# An antibody Fv against a putative gamma-glutamylcyclotransferase

The target, a putative gamma-glutamylcyclotransferase from candidate-phyla bacteria: MRGPSGNSRPCSVAGDDLLFVYGTLMRGFRLHALLEGRATYLTEATTPGLLFDLGSYPAALKSATGKIRGEVYRLADPGLWRALDSAEGSQYHREQAGIEQASGGRVGAYVYWYVGPLDGAVPIPGGDYRAHAPVRSIHHR

The starting Fv, with its heavy and light variable domains: VH: EVQLQQSGAELVRAGSSVKMSCKASGYTFTYSQINWVKQRPGQGLEWIGYILPIIDYIKYNEKFKGKTTLTVDKSSSTAYMQLRSLTSEDSAVYFCARQTGISPRRSKFYWGQGTTLTVSS VL: DIQMTQTTSSLSASLGDRVTISCRASQDISDKLNWYQQKPDGTVSLLIYYADNLQSGVPSRFSGSGSGTDYSLTISNLEQEDIATYFCQQDKSSPFTFGGGTKLEIK

The predicted pose of the binder on its target:
């Protein structure tokens, strides 16, 4: 039995189906395949926070300072959240945050914030994983 | 050398509160999770929660959320656990443990020696 | 909550024996399982992480195995210093629960 209006709103105010990615889920990175066919790229964006390199993937720490660059996606498949939660594991906590879109305006989107240890992690002062970890042209065969 | 030195044994009355400490050395304090674990006599181990000092993030076992408060003092590299409204069920040894290791394979725990709490009626 | 079960609460063995301690999770934990040793003086240390990885400084006679819901700790060539209680713990999802422990004694 439905509580919402018959026609779904194109975007929710809370961004319940929006995901901000900043690392290996971005276009051109190894985990992006988890989004293909199940989510739609919307825009480049930023969110406040600190970014670290863990060696094989980054960690975003929720913070009022700093700026993290990334991409916003709309999930078409609600089941994808369960797959993403499993892939990120217990050292990541999914929570909504304010996202500044490159296209203009702010939206709420979910972010996988890192809540695990940082021993040996390398700061990424510019908050830009793509610039920090240049793509090794694995998509050019 | 990594060390976790916990505060000494406590004997306290039921209904009161206690705050125990875990002083860390030998590593960058703010970068590791500090876990707290309860062990009642003759019983197993119960995970209470952890704190990640760099961002003051706390994750509690729901069973302990109303009972415990986890804090840190970054300047002294010390983690604290406060237990409130003490009952005989709170009599136990309490351990702090540093958890390090970069995701996705978490590893390496370094345990403190434990603090014995006895709650008298 | 994920329940962790160690059905054997105590176990006696002779020096030189091979012993196996079992641990079962109530649901798949994807190898996110740790083993801890608690000596009689109360000190606790990590033996095995991520099901089968040996912590630095732990003797090679300790090993871990298993997957999904069923895991084991094996101690080969049992030594006097292995008198302890052994706990498994899952760290797949909060709360990070422990098994009830298996106390190992030497005959």
């Amino acid at each position: 039995m439905r509580g919402p209006s018959g026609n779904s709103r194109p975007c929710s105010v809370a961004g319940d189906d929006l995901l901000f990615v900043y690392g290996t889920l971005m276009r051109g990175f190894r985990l992006h395949a988890l989004l293909e066919g199940r989510a739609t790229y919307l825009t480049e964006a930023t969110t406040p926070g600190l970014l670290f390199d863990l060696g094989s993937y980054p960690a975003a720490l929720k913070s009022a300072t700093g700026k993290i660059r990334g991409e916003v996606y709309r999930l078409a498949d609600p089941g994808l959240w369960r797959a993403l939660d499993s892939a990120e594991g217990s050292q990541y906590h999914r929570e909504q945050a304010g996202i500044e879109q490159a296209s203009g305006g702010r939206v709420g989107a979910y972010v996988y914030w890192y809540v695990g240890p940082l021993d040996g992690a390398v700061p990424i002062p510019g908050g830009d994983y793509r610039a920090h970890a240049p793509v090794r042209s694995i998509h050019h065969r | 050398e990594v060390q976790l030195q916990q505060s000494g044994a406590e004997l306290v009355r039921a209904g009161s509160s206690v705050k125990m400490s875990c002083k860390a050395s030998g590593y960058t304090f703010t970068y590791s999770q500090i876990n707290w674990v309860k062990q009642r006599p003759g019983q197993g181990l119960e995970w209470i929660g952890y704190i990640l000092p760099i961002i003051d993030y706390i994750k509690y076992n729901e069973k302990f959320k109303g009972k415990t408060t986890l804090t840190v003092d970054k300047s002294s590299s010390t983690a604290y656990m406060q237990l409130r409204s003490l009952t005989s069920e709170d009599s136990a040894v309490y351990f702090c443990a540093r958890q390090t290791g970069i995701s996705p394979r978490r590893s390496k725990f370094y345990w403190g020696q434990g603090t014995t709490l006895t709650v008298s009626s | 909550d994920i329940q962790m079960t160690q059905t054997t609460s105590s176990l006696s063995a002779s020096l030189g024996d091979r012993v196996t301690i079992s641990c079962r999770a109530s649901q798949d934990i994807s190898d996110k399982l740790n083993w801890y040793q608690q000596k009689p003086d109360g000190t606790v240390s990590l033996l095995i992480y991520y099901a089968d990885n040996l912590q630095s400084g732990v003797p090679s006679r300790f090993s871990g195995s298993g997957s999904g819901t069923d895991y084991s700790l094996t101690i080969s060539n049992l030594e006097q210093e292995d008198i302890a209680t052994y706990f498994c713990q899952q760290d797949k999802s909060s709360p990070f629960t422990f098994g009830g422990g298996t106390k190992l004694e030497i005959k």

Residues are numbered sequentially along each chain, not by an antibody convention. All structures and effects here are computational, with each verdict coming from a prediction rather than an assay.

The site centres on a target loop running from Val115 to Ala121. In the starting design, target Asp119 forms a salt bridge with heavy Arg98 and hydrogen bonds with heavy Ser32 and Thr100. The loop's backbone is engaged at Leu118 by heavy Tyr31, and at Val115 by heavy Gln33 and Tyr50. Nearby, target Leu54 and Leu61 offer nonpolar surface, while the light chain meets target Ser90.

Each variant is built from and compared with the reference, the best design so far.

## Heavy position 57 and the heavy CDR3 loop

The first variant combines heavy Y57I and Q99F. Heavy Tyr57 lies against target His93 and Val115, whereas heavy Gln99 only grazes target Pro117. The variant's predicted binding falls far short of the reference's.

No reliable pose emerges, so there are no new contacts to inspect. A branched isoleucine may be a poor substitute for a flat ring, or the phenylalanine may crowd its surroundings. Neither substitution is kept.

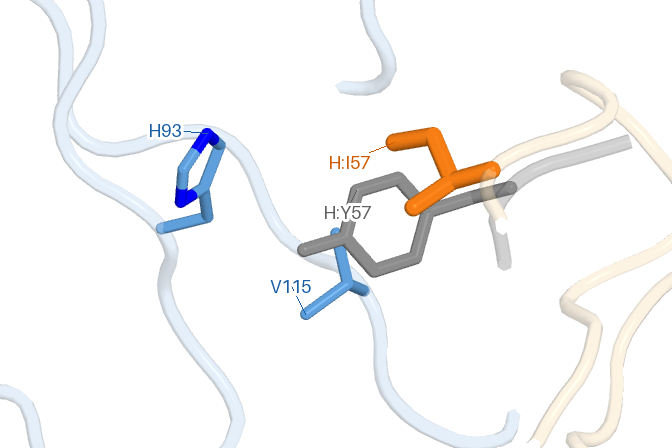
Heavy Y57I is laid onto the reference pose, with the old side chain in gray, the new one in orange, and target His93 and Val115 in blue. Here and below, any dashes link polar atoms that lie close in one sampled model; the text counts only contacts that most of the models share.

The next variant pairs heavy Y57L with P104I, replacing the same ring along with a proline that brushes the target's own Tyr57. For this variant, binding is predicted to deteriorate sharply.

Again the Fv cannot be placed with confidence. Both variants remove the aromatic ring beside target His93, which suggests that it matters, although losing the proline could also loosen heavy CDR3. The reference stands.

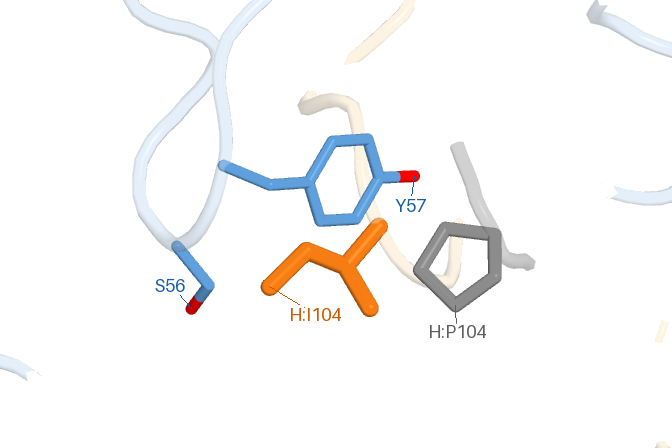
Heavy P104I is shown near target Ser56 and Tyr57.

## Heavy position 32 and target Asp119

Heavy S32N and R106K alter a serine that hydrogen-bonds to target Asp119 and an arginine with no consistent target contact. The prediction is a regression from the reference, and the pair is dropped.

Heavy Asn32 still bonds to target Asp119, and the backbone of heavy Gly101 joins it. However, the salt bridge from heavy Arg98 disappears, as does the packing of heavy Tyr31 against that aspartate and of heavy Leu52 against target Gly116. The larger asparagine may rearrange this polar cluster, trading a charge pair for a neutral hydrogen bond, though an indirect effect of R106K remains possible.

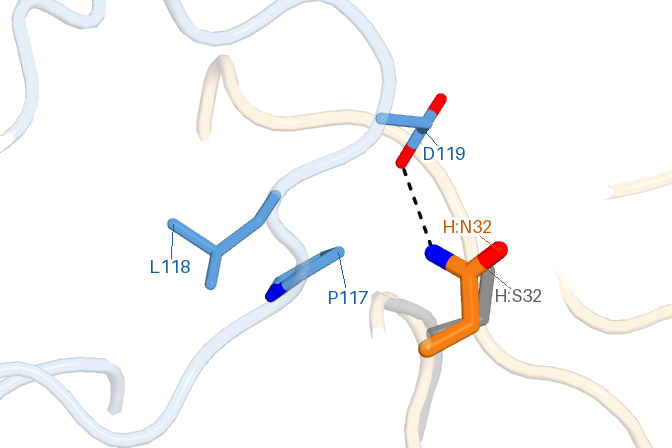
Heavy S32N is shown with target Pro117, Leu118 and Asp119.

Heavy S32M, Y50I and R106N change those two positions again, together with the tyrosine that bonds to the backbone of target Val115. Carrying these substitutions, the Fv is expected to attach far less firmly.

The complex is too uncertain to interpret. Methionine and isoleucine cannot donate the hydrogen bonds of the hydroxyls they replace, a plausible cost that cannot be divided between them. The reference is unchanged.

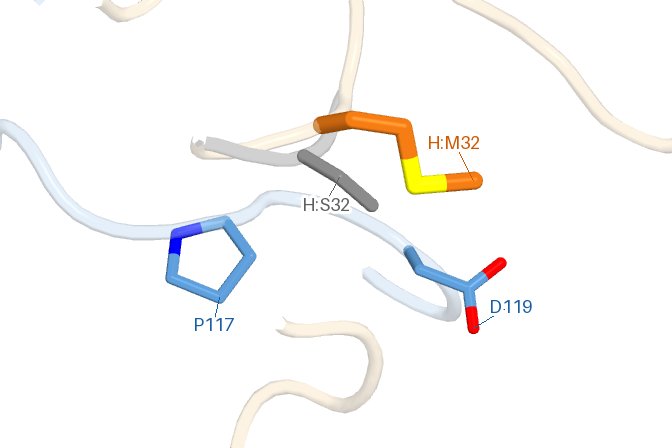
Heavy S32M is shown beside target Pro117 and Asp119.

Heavy S32G removes the side chain that bonds to target Asp119, while light F96H replaces a ring resting on target Ser90. With this pair, modelled binding gets much worse.

No dependable pose is found. Glycine gives up the hydroxyl and adds flexibility, and histidine makes a nonpolar contact more polar. Every replacement of heavy Ser32 has accompanied a loss, suggesting that a small hydrogen-bond donor suits the position, although none was made alone. The serine stays.

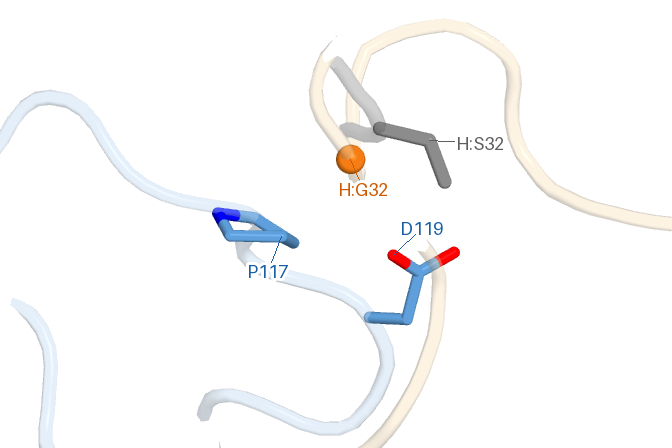
Heavy S32G is laid onto the reference pose near target Pro117 and Asp119.

## Around target Ser90 and Gln91

Heavy S103I comes with light D91L. Heavy Ser103 makes only glancing contact with target Tyr57 and Gln91, and light Asp91 bonds through its backbone to target Ser90. The predicted binding outlook is about neutral.

Heavy Ile103 now packs against target Tyr57, and light Leu91 retains the backbone bond, which needs no particular side chain. Meanwhile, heavy Thr100 loses its hydrogen bond to target Asp119. Gain and loss may cancel, and the starting design remains the reference.

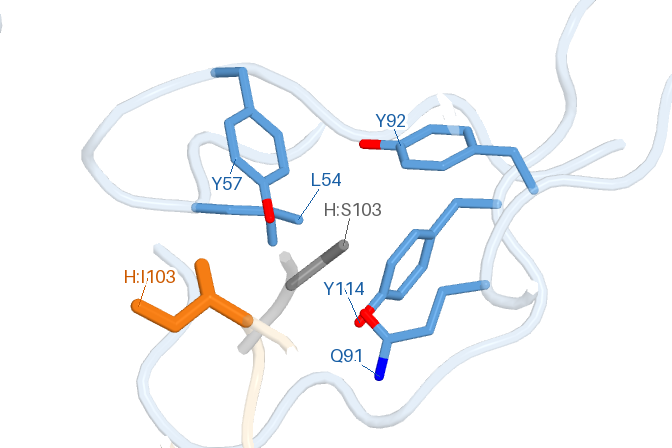
Heavy S103I is shown among target Leu54, Tyr57, Gln91, Tyr92 and Tyr114.

Heavy Y31M and Y50R replace two tyrosines. Heavy Tyr31 rests against target Leu118 and Asp119 and shares a backbone-to-backbone hydrogen bond with the leucine, while heavy Tyr50 bonds to the backbone of target Val115. This variant's predicted binding outperforms the reference's, and it becomes the new reference.

Heavy Met31 preserves the old contacts and adds a backbone bond to target Asp119. Heavy Arg50 bonds to target Gln91 instead of Val115, and heavy Gln33 also gains a bond to that glutamine, although heavy Ile54 loses contact with target Leu61. Arginine's reach and hydrogen-bond donors plausibly suit this polar patch, but either substitution could supply the gain.

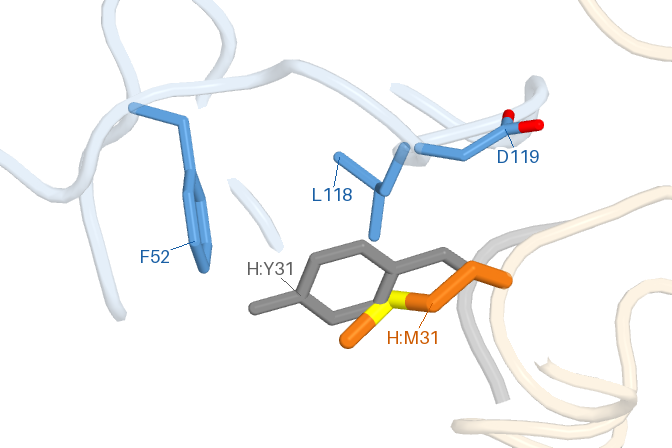
Heavy Y31M is shown with target Phe52, Leu118 and Asp119.

## Along the target loop from Val115 to Ala121

On this background, heavy L52I and R98F change a leucine lying against target Val115 and Gly116 and the arginine paired with target Asp119. For this variant, computed binding deteriorates greatly.

Its pose is unresolved. Phenylalanine cannot balance the aspartate's charge, so the missing salt bridge is a likely cause, though isoleucine's branching close to the backbone may contribute. Both substitutions are set aside.

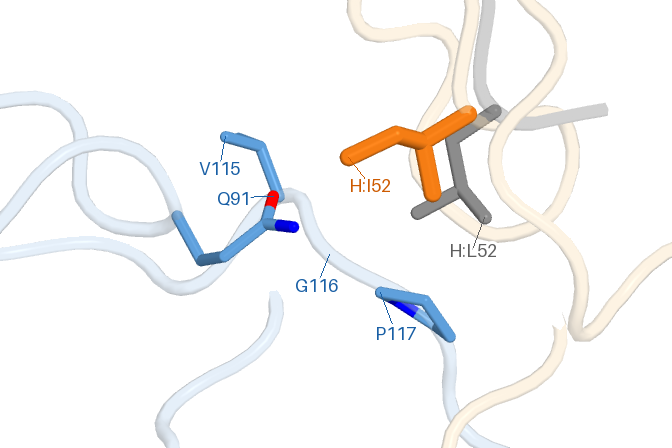
Heavy L52I is laid onto the reference pose beside target Gln91, Val115, Gly116 and Pro117.

Heavy L52N, Y57F and I102F come together. Heavy Leu52 touches target Val115 and Gly116, heavy Tyr57 covers target His93 and Val115, and heavy Ile102 sits against target Leu54, Leu118 and Ala121. The result is a large predicted regression, and the reference holds.

Without a trustworthy pose, contacts cannot explain the loss. Phenylalanine may be too bulky at heavy position 102, or asparagine may surrender packing at position 52 without reaching a polar partner. Y57F removes only a hydroxyl.

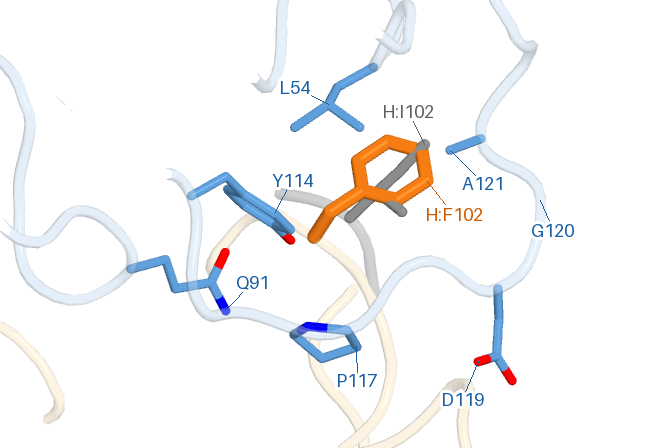
Heavy I102F is shown among target residues including Leu54, Tyr114, Pro117 and Ala121.

Heavy Y57S and I102A shorten two of those side chains, the ring against target His93 and Val115 and the isoleucine against target Leu54, Leu118 and Ala121. Carrying both, the Fv is predicted to hold the target much less firmly.

No convincing arrangement of the complex appears. Both substitutions remove nonpolar surface and probably leave gaps at the interface, and neither is carried forward.

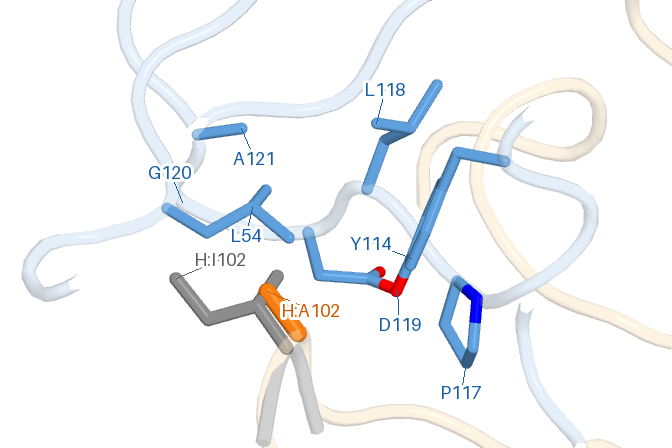
Heavy I102A is shown with target Leu54, Tyr114 and Pro117 through Ala121.

Heavy M31Y, L52Q and I102L replace, respectively, the methionine on target Leu118 and Asp119, the leucine on target Val115 and Gly116, and the isoleucine on target Leu54, Leu118 and Ala121. With these substitutions, predicted binding gets better, and all three enter the reference.

Heavy Gln52 keeps the leucine's packing and adds a hydrogen bond to the backbone of target Gly116, perhaps because it reaches farther than asparagine. Heavy Leu102 extends its contacts to target Asp119 and Gly120, suggesting a better shape at the same volume. Heavy Ile54 regains target Leu61, and heavy Ile55 picks up target Val115. The restored heavy Tyr31 gives up the extra backbone bond to target Asp119, so that bond appears dispensable. No single substitution can be credited.

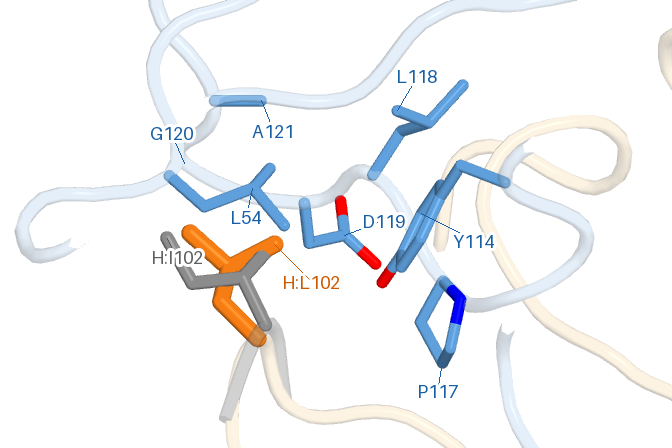
Heavy I102L is shown with target Leu54, Tyr114 and Pro117 through Ala121.

## The flanking contacts and the partners of Asp119

Heavy I55W and R98K are combined with light D91L. Heavy Ile55 lies against target Leu61 and Val115, heavy Arg98 pairs with target Asp119, and light Asp91 now only skims target Ser90. The predicted binding outlook is strongly negative.

The Fv has no well-defined placement. Tryptophan may overfill the isoleucine's space, and lysine keeps arginine's charge but lacks its reach and planar array of donors. Light D91L appeared earlier in a neutral variant, so suspicion falls mainly on the heavy chain. None of the three is kept.

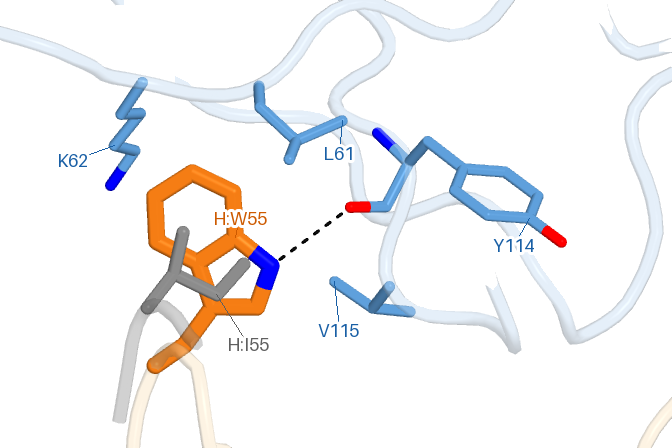
Heavy I55W is shown near target Leu61, Lys62, Tyr114 and Val115.

Heavy Y57F is next paired with light K92R. In this reference, heavy Tyr57 hydrogen-bonds to target His93 as well as packing against it and Val115, while light Lys92 has marginal contact with target Ser86 and Ser90. The variant's modelled binding roughly parallels that of the reference, which is retained.

Heavy Phe57 keeps the packing without the hydrogen bond, and light Arg92 gains a bond to target Ser86. The ring therefore seems more important than its hydroxyl, although the new bond could mask a loss.

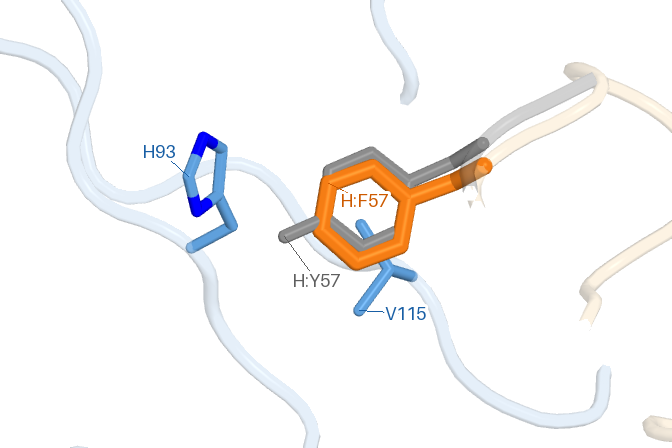
Heavy Y57F is shown against target His93 and Val115.

Heavy T100A and light K92L alter two faint contacts: the threonine now only grazes target Pro117 and Asp119, and the lysine brushes target Ser86 and Ser90. For this variant, binding is expected to deteriorate, and it is not adopted.

Heavy Ala100 makes the same slight contacts, while light Leu92 brushes only target Ser90. These small differences do not explain the result.

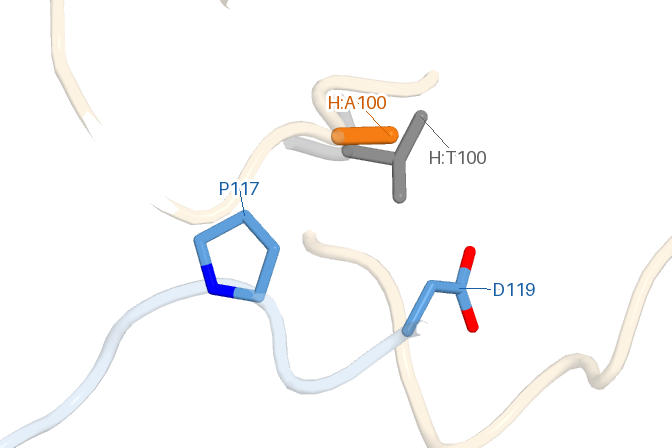
Heavy T100A is shown beside target Pro117 and Asp119.

## The interface as a whole

The best design overall: VH: EVQLQQSGAELVRAGSSVKMSCKASGYTFTYSQINWVKQRPGQGLEWIGRIQPIIDYIKYNEKFKGKTTLTVDKSSSTAYMQLRSLTSEDSAVYFCARQTGLSPRRSKFYWGQGTTLTVSS VL: DIQMTQTTSSLSASLGDRVTISCRASQDISDKLNWYQQKPDGTVSLLIYYADNLQSGVPSRFSGSGSGTDYSLTISNLEQEDIATYFCQQDKSSPFTFGGGTKLEIK

It differs from the start by heavy Y50R, L52Q and I102L. Its predicted binding is far better than the starting design's, and its interface is modelled with moderate confidence. In this complex, heavy Arg50 bonds to the backbone of target Ser90, while heavy Gln33 holds target Gln91.

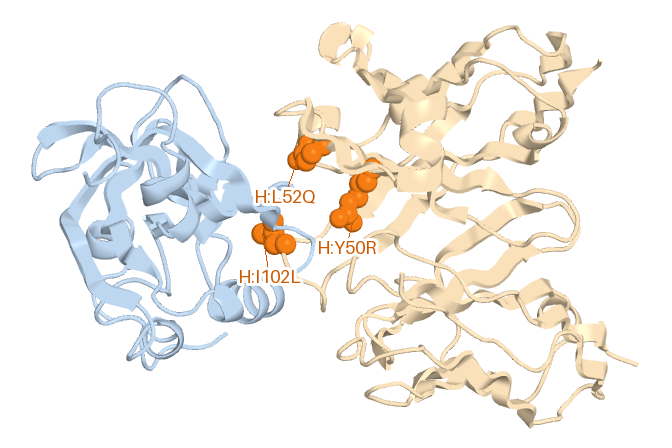
The whole final complex shows the target in pale blue and the Fv in pale orange, with side chains that differ from the start as orange spheres.

The predictions favor a binder that follows the target loop from Val115 to Ala121 with its heavy chain. Target Asp119 is best served by a small hydroxyl side chain at heavy position 32 and arginine at 98. The loop's backbone takes hydrogen bonds from the backbone of heavy Tyr31 and from glutamines at heavy positions 33 and 52, while a long donor at heavy position 50 reaches toward target Ser90 and Gln91.

Around this polar core, the favored packing comes from an aromatic ring at heavy position 57, isoleucines at 54 and 55, and leucine at 102, with light Phe96 resting on target Ser90. Because substitutions were made in groups, the cautions are inferences: the predictions argue against replacing heavy Ser32 or Arg98, removing the ring at heavy position 57, adding bulk at heavy positions 55 or 102, and trimming 102 to alanine.